# A minibinder against a TnsD C-terminal domain protein

The target was the transposon Tn7 transposition protein TnsD C-terminal domain-containing protein of Paenibacillus terrae, possibly just one domain of it.

Target sequence: MDWRDLLSTYSDEKIVNLRFKRPDVYRWLYSNDREWLLQYNLDRKTKAGTFVSRVNWVERDLELVSEVEKVCFEIMANTTQTIRITTNEIGRRLYKLPLLSNRLQRLPKTQMILERLNESVGDFQIRRIKNNVRLLHKRVGIPKSWQVKRVSGLRKEVWMKYEKQIEQEIRAVIEEEYL

Starting binder, 77 residues: SLLEELFEKDTLEEMRKFIKEKEDEYYDSDDVTEEELNEVEYASSFIVRVNEDPEYAKSAEKALEKQAKKRKKRKKQ

Structure prediction before any mutation:
Amino acid sequence: MDWRDLLSTYSDEKIVNLRFKRPDVYRWLYSNDREWLLQYNLDRKTKAGTFVSRVNWVERDLELVSEVEKVCFEIMANTTQTIRITTNEIGRRLYKLPLLSNRLQRLPKTQMILERLNESVGDFQIRRIKNNVRLLHKRVGIPKSWQVKRVSGLRKEVWMKYEKQIEQEIRAVIEEEYL
Amino acid sequence: SLLEELFEKDTLEEMRKFIKEKEDEYYDSDDVTEEELNEVEYASSFIVRVNEDPEYAKSAEKALEKQAKKRKKRKKQ
């Protein structure tokens, strides 16, 4: 069952209101931002019983901590495409970027975890190097430092800065192969 | 609804202004419902994409122009 079938199964006027009142806008969104439309409708369906309740910012903060942790885990799990963990990246994936950018004072627990999860450029580069050394090992065997530089997109100055870390990670892969 | 009101605007700039005002009103209030806040969050995320994706913004502008032409035709009839 695709999401169009799911939408047609629910007769809640609020859930389908845009579709009936503005079918031209609905068609445009379906063609140009289908994931946004799907998530909007899913949230309204899954939260239908609580939508009339006034916002509880404490409960919202706790729920958002869990969502932030889940997004961070998904980013970390993707070792073939290393993406820097930032508040902006997490906010985009959750469809809550302005909330997380401009209203964190209402979300103290979420603010605390985002401060811990935000990667410095240095931490990101080290994680990307580790991921890419292991990815290259699967593809070409024992990788060379210049191959790690190319796959990681490192400029020469940055590559030289991390030369020891790259060599250490290559050595670690060699040692694991012989154990 | 807020999304219906957003999509009745004639230009992206009118949409941006509208959403900024609603963000300021709704995120700072203790009297909003979860539905109202959900509507603001999704309207805001649409505007984020308009601001960050030029091809998406161009397509949205064309759609708004098409809607404006339809409104003018209906009023003349």

The site combined an aromatic face (Trp28, Trp36, Tyr40, Tyr95), a stretch from Thr50 to Trp57, and many basic residues, including Arg44, Arg60, Lys96 and Arg103. The binder laid its third helix across this site, with the other helices alongside. All structures and outcomes described here were computed, and none was measured.

## The charged rim and the central helix

Round 1 put arginine in place of the binder's Glu8, which grazed the target's Arg22, and aspartate in place of Ser45, which hydrogen-bonded to the target's Trp36 and lay against Tyr95. The calculation disfavored the pair. Arg8 stayed marginal, while Asp45 touched both rings but lost the hydrogen bond. A carboxylate between aromatic rings may have been costly to strip of water.

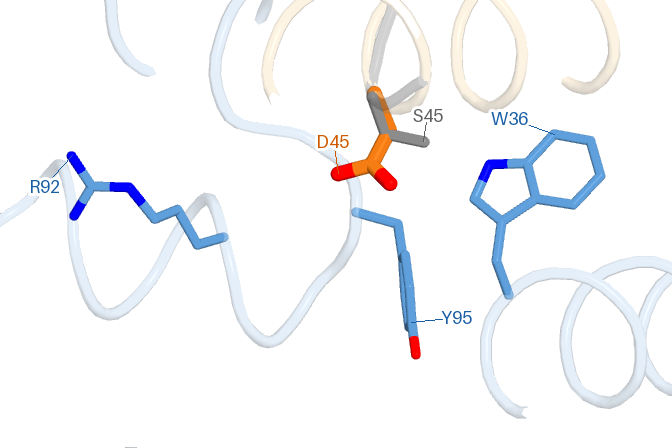
Aspartate in place of Ser45 near the target's Trp36, Arg92 and Tyr95, with the old side chain gray, the new one orange and target residues blue. In every panel, a dashed line is a polar contact in that particular model; some don't hold up in repeat predictions, and the text doesn't count them.

Round 2 tried serine in place of Asp24, salt-bridged to the target's Arg103, and lysine in place of Arg49, which bonded to the target's Asp33 and the backbone of Asn32. The variant was superior by the score and became the working design. Lys49 kept only the Asp33 pairing, Ser24 scarcely reached Arg103, and the binder's Glu34 gained a salt bridge to the target's Arg60. With bonds lost as well as gained, the contacts offered no clear explanation.

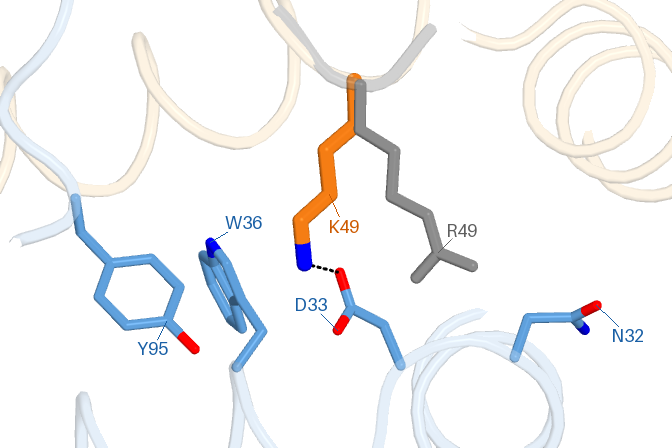
Lysine in place of Arg49, with the target's Asn32, Asp33, Trp36 and Tyr95.

In round 3, alanine went in place of Glu35, which paired with the target's Lys14 and Arg44 and held Phe51. Glutamine went in place of Tyr56, which met the target's Trp28 and hydrogen-bonded to Asp33. The modelled interface deteriorated sharply. Ala35 kept the Phe51 contacts without the salt bridges, and Gln56 touched only Trp28. Either loss of polar partners could have been responsible.

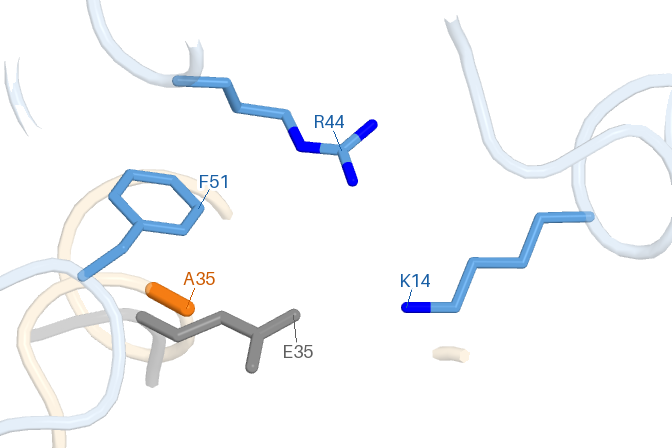
Alanine in place of Glu35, with the target's Lys14, Arg44 and Phe51.

Round 4 brought glutamate in place of Asp28, a partner of the target's Arg103, and lysine in place of Leu37, which rested on the target's Val55, Trp57 and Arg60. The result was far inferior, and the binder could not be placed reliably. Lysine was the likelier culprit, since it put positive charge into a greasy patch beside an arginine.

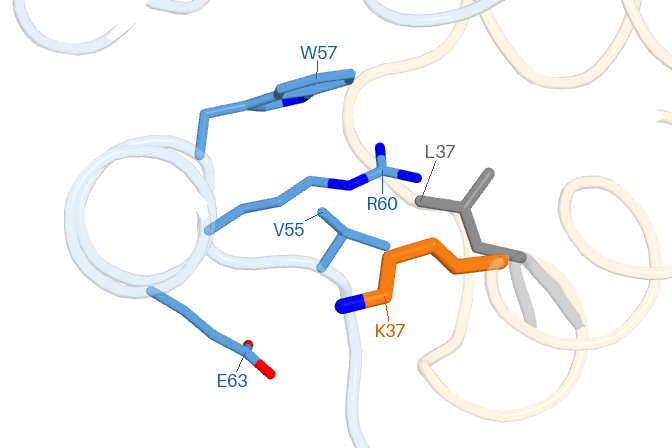
Lysine in place of Leu37, with the target's Val55, Trp57, Arg60 and Glu63.

## The Trp28 face and the Arg60 patch

Round 5 made one substitution, phenylalanine in place of Ala63, whose methyl group touched the target's Trp28. The calculation favored it, and it was carried forward. The ring spread across the target's Asp24, Val25 and Trp28, probably burying surface that alanine had left open.

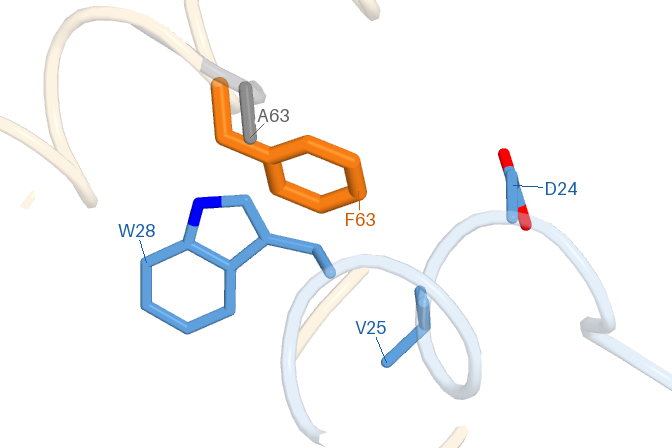
Phenylalanine in place of Ala63, with the target's Asp24, Val25 and Trp28.

Round 6 placed lysine at Asn38, which lay against the target's Phe51, and phenylalanine at Glu41, which bridged to the target's Arg60 and Lys96. This was strongly disfavored. Lys38 turned to the backbone of the target's Asp43, Phe41 leaned on Lys96 and Leu99, and the binder's Glu34 and Glu35 lost contacts with Phe51. Removing an acid and adding a base likely suited this positive surface poorly.

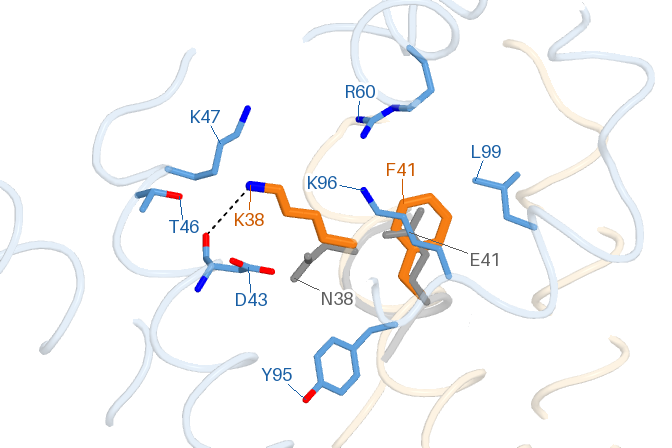
Phenylalanine in place of Glu41 and lysine in place of Asn38, near the target's Asp43, Arg60, Lys96 and Leu99.

Round 7 used aspartate in place of both Glu35, paired with the target's Arg44, and Glu41, paired with Arg60 and Lys96. The score was essentially level, so the glutamates stayed. Both shorter acids kept their salt bridges, suggesting that charge mattered more than reach.

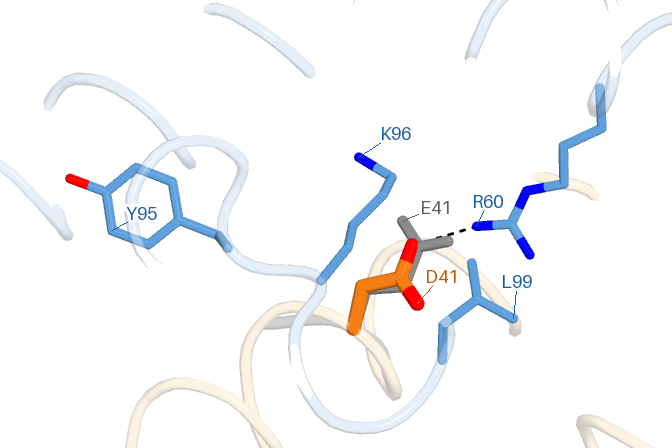
Aspartate in place of Glu41, with the target's Arg60, Tyr95, Lys96 and Leu99.

Round 8 combined phenylalanine in place of Thr33, next to the target's Val52, with asparagine in place of Phe63, which covered the target's Asp24, Val25 and Trp28. The modelled interface deteriorated greatly. Phe33 added a contact with the target's Arg54, but Asn63 found no lasting partner. Uncovering the Trp28 face was a plausible cause, though the loop substitution may have contributed.

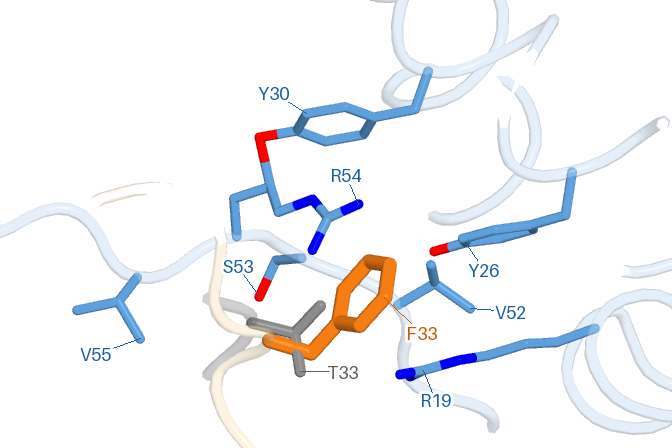
Phenylalanine in place of Thr33 near the target's Val52, Ser53, Arg54 and Val55, with the old binder laid onto the new pose.

## Around Trp36 and Tyr40

Round 9 set proline in place of Glu41, the partner of the target's Arg60 and Lys96, and leucine in place of Tyr42. That tyrosine nestled among the target's Trp36, Gln39, Tyr40 and Tyr95 and hydrogen-bonded to Asp43. The variant was far inferior by the score, and no dependable binding pose emerged. Proline may have distorted the helix, and leucine could offer neither ring nor hydroxyl.

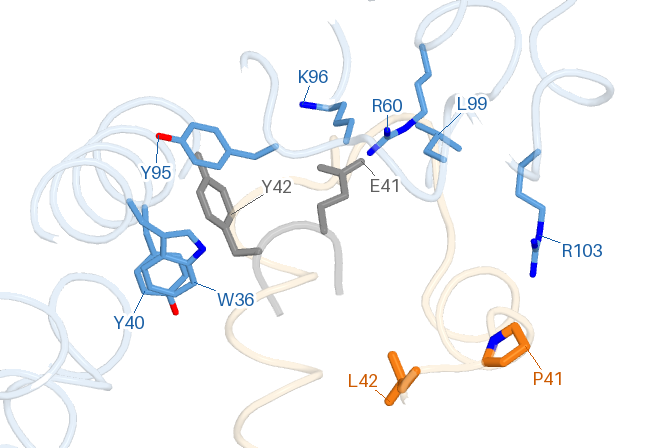
Leucine in place of Tyr42 and proline in place of Glu41, laid onto the earlier pose near the target's Trp36, Tyr40, Arg60 and Lys96.

Round 10 tested isoleucine in place of Glu39, bonded to the target's Tyr40 and Arg44, and aspartate in place of Gln67, hydrogen-bonded to the target's Asp24. The calculation showed no real preference, and neither was kept. Ile39 largely let go of both partners, while Asp67 paired with the target's Arg22 but sat close to the like-charged Asp24. Gains and losses may have cancelled.

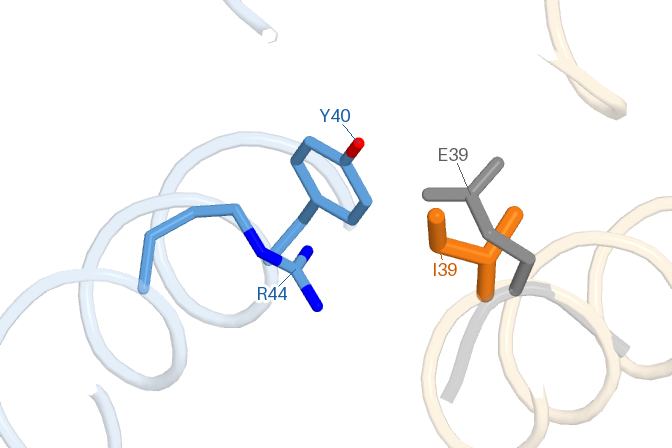
Isoleucine in place of Glu39, with the target's Tyr40 and Arg44.

In round 11, valine stood in place of Leu37, on the target's Val55, Trp57 and Arg60, and methionine in place of Phe63, on its Asp24, Val25 and Trp28. The outcome was about even, leaving the working design unchanged. Val37 kept leucine's partners, whereas Met63 retained only Trp28. Both positions seemed to tolerate another reasonably bulky nonpolar residue.

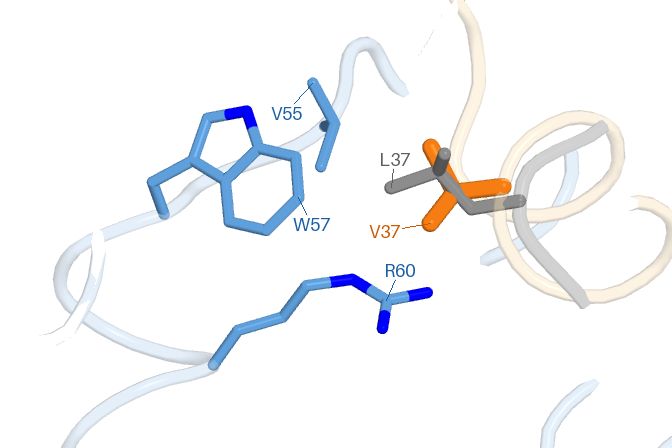
Valine in place of Leu37, with the target's Val55, Trp57 and Arg60.

Round 12 introduced lysine in place of Leu3, which lay on the target's Trp36 and Tyr40, and glycine in place of Ser45, hydrogen-bonded to that same tryptophan. The calculation heavily disfavored them. Lys3 reached only Tyr40, and Gly45 hardly met Trp36. Both loosened the hold on the tryptophan, and glycine may also have weakened the helix.

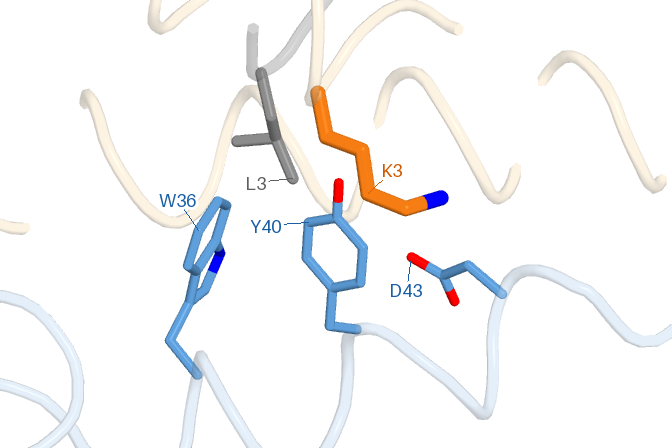
Lysine in place of Leu3, with the target's Trp36, Tyr40 and Asp43.

## The middle of helix 3 and its flanks

Round 13 put phenylalanine in place of Val40, which had no regular contact with the target, and aspartate in place of Glu41, bridged to the target's Arg60 and Lys96. The modelled interface improved, and both entered the working design. Phe40 also stayed clear of the target, and Asp41 touched Lys96 but bridged only to Arg60. The binder's Glu23 newly engaged the target's Asn102 and Arg103. Phe40 may have adjusted the binder's internal packing, but it was never tested alone.

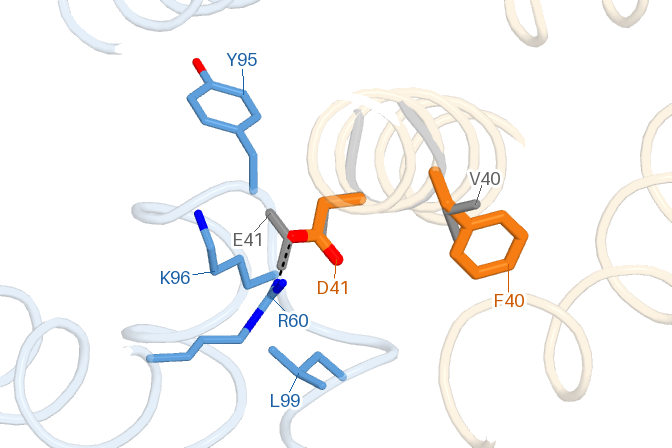
Aspartate in place of Glu41 and phenylalanine in place of Val40, with the target's Arg60, Tyr95, Lys96 and Leu99.

Round 14 paired arginine in place of Glu39, bonded to the target's Tyr40 and Arg44, with proline in place of Tyr42, seated between the target's Trp36, Asp43 and Tyr95. This proved far inferior, with no trustworthy placement of the binder. Arginine could have repelled Arg44, while proline removed the ring from mid-helix.

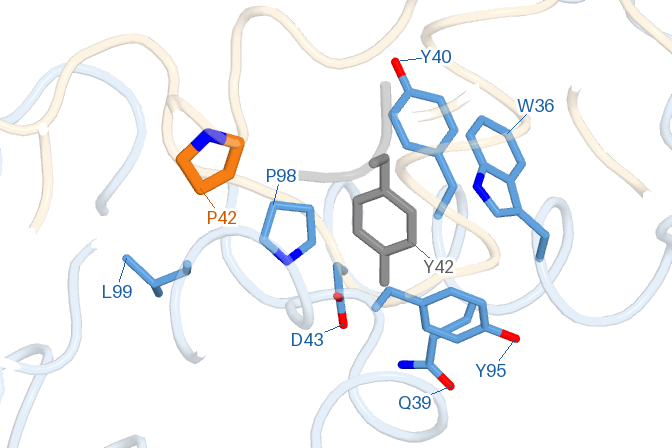
Proline in place of Tyr42, laid onto the earlier pose among the target's Trp36, Gln39, Tyr40, Asp43 and Tyr95.

Round 15 tried proline in place of Tyr42 alone, at the same aromatic pocket. It was strongly disfavored, and the pose was again uncertain. Proline was therefore enough to account for round 14, although lost contacts could not be separated from damage to the helix.

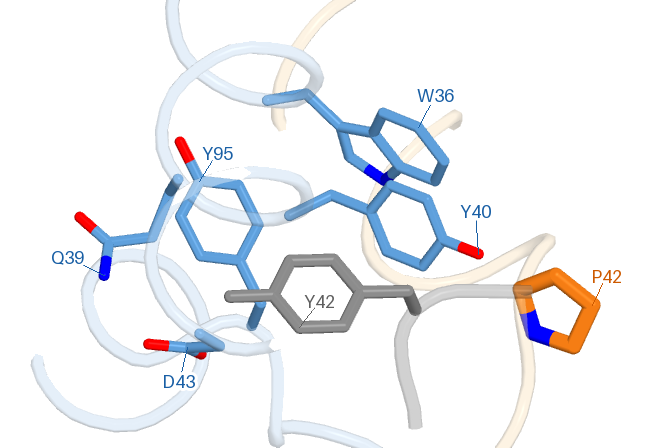
The single proline substitution at Tyr42, laid onto the earlier pose with the target's Trp36, Gln39, Tyr40, Asp43 and Tyr95.

Round 16 had phenylalanine in place of Tyr27, which lay along the target's Pro98, Leu99 and Arg103, and alanine in place of Phe63, over the target's Asp24, Val25 and Trp28. The modelled interface deteriorated markedly. Phe27 preserved the tyrosine's contacts, but Ala63 touched only Trp28. Read alongside round 5, this pointed to lost bulk at position 63.

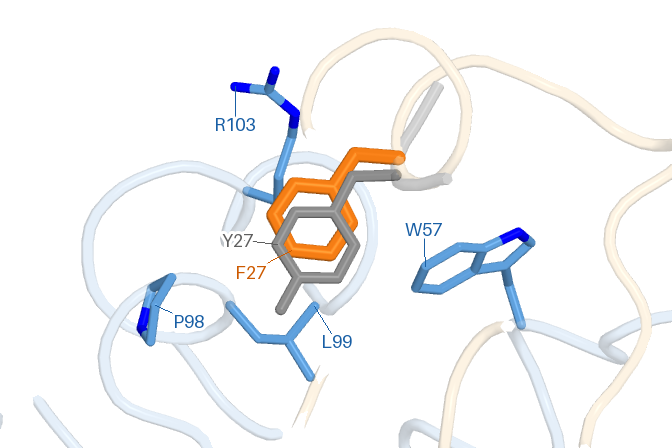
Phenylalanine in place of Tyr27, with the target's Trp57, Pro98, Leu99 and Arg103.

Round 17 placed valine at Ala60, which touched the target's Trp28. The score hardly moved, and alanine was retained. Valine met the same ring and found no new partner, so its extra bulk apparently added little.

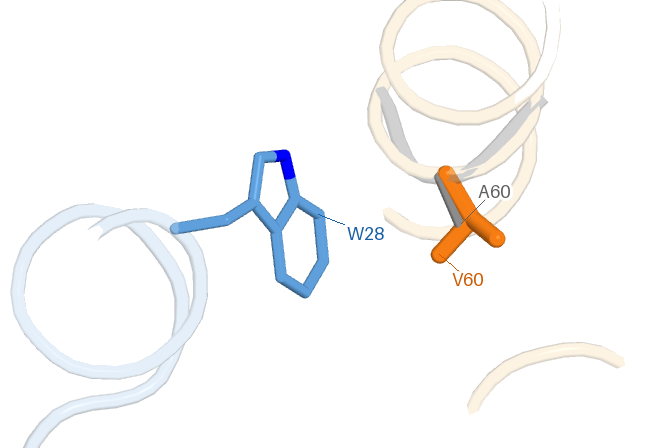
Valine in place of Ala60, beside the target's Trp28.

## The whole interface

The best design came from round 13 and carried Ser24, Phe40, Asp41, Lys49 and Phe63. It was far superior to the start by the score, and its interface was predicted with confidence.

Final sequence: SLLEELFEKDTLEEMRKFIKEKESEYYDSDDVTEEELNEFDYASSFIVKVNEDPEYAKSAEKFLEKQAKKRKKRKKQ

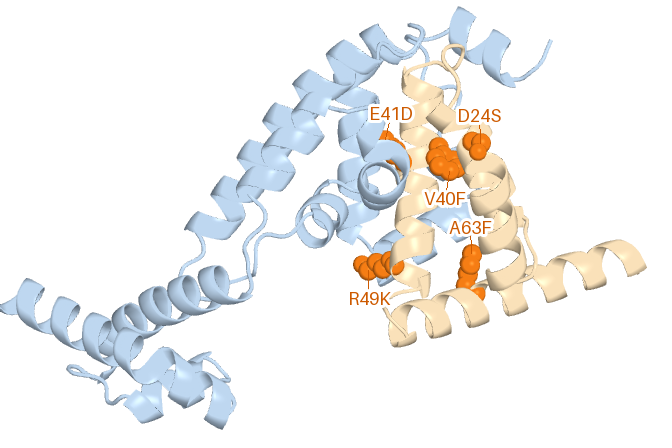
The final complex, with the target pale blue, the binder pale orange and side chains that differ from the start as orange spheres.

The predictions favored a large nonpolar side chain at binder position 63, over the target's Trp28, and this was the only gain traced to a single substitution. They also favored keeping Tyr42 in its pocket, Leu3 and Ser45 against the target's Trp36, Tyr56 by its Asp33, and leucine or valine at position 37, although most of that evidence came from paired substitutions.

For the basic surface, the predictions favored acids of either length at binder positions 35 and 41, facing the target's Arg44 and Arg60. They argued against proline in the central helix and a small or polar residue at position 63, and, less certainly, against lysine at positions 3, 37 and 38 or aspartate or glycine at position 45.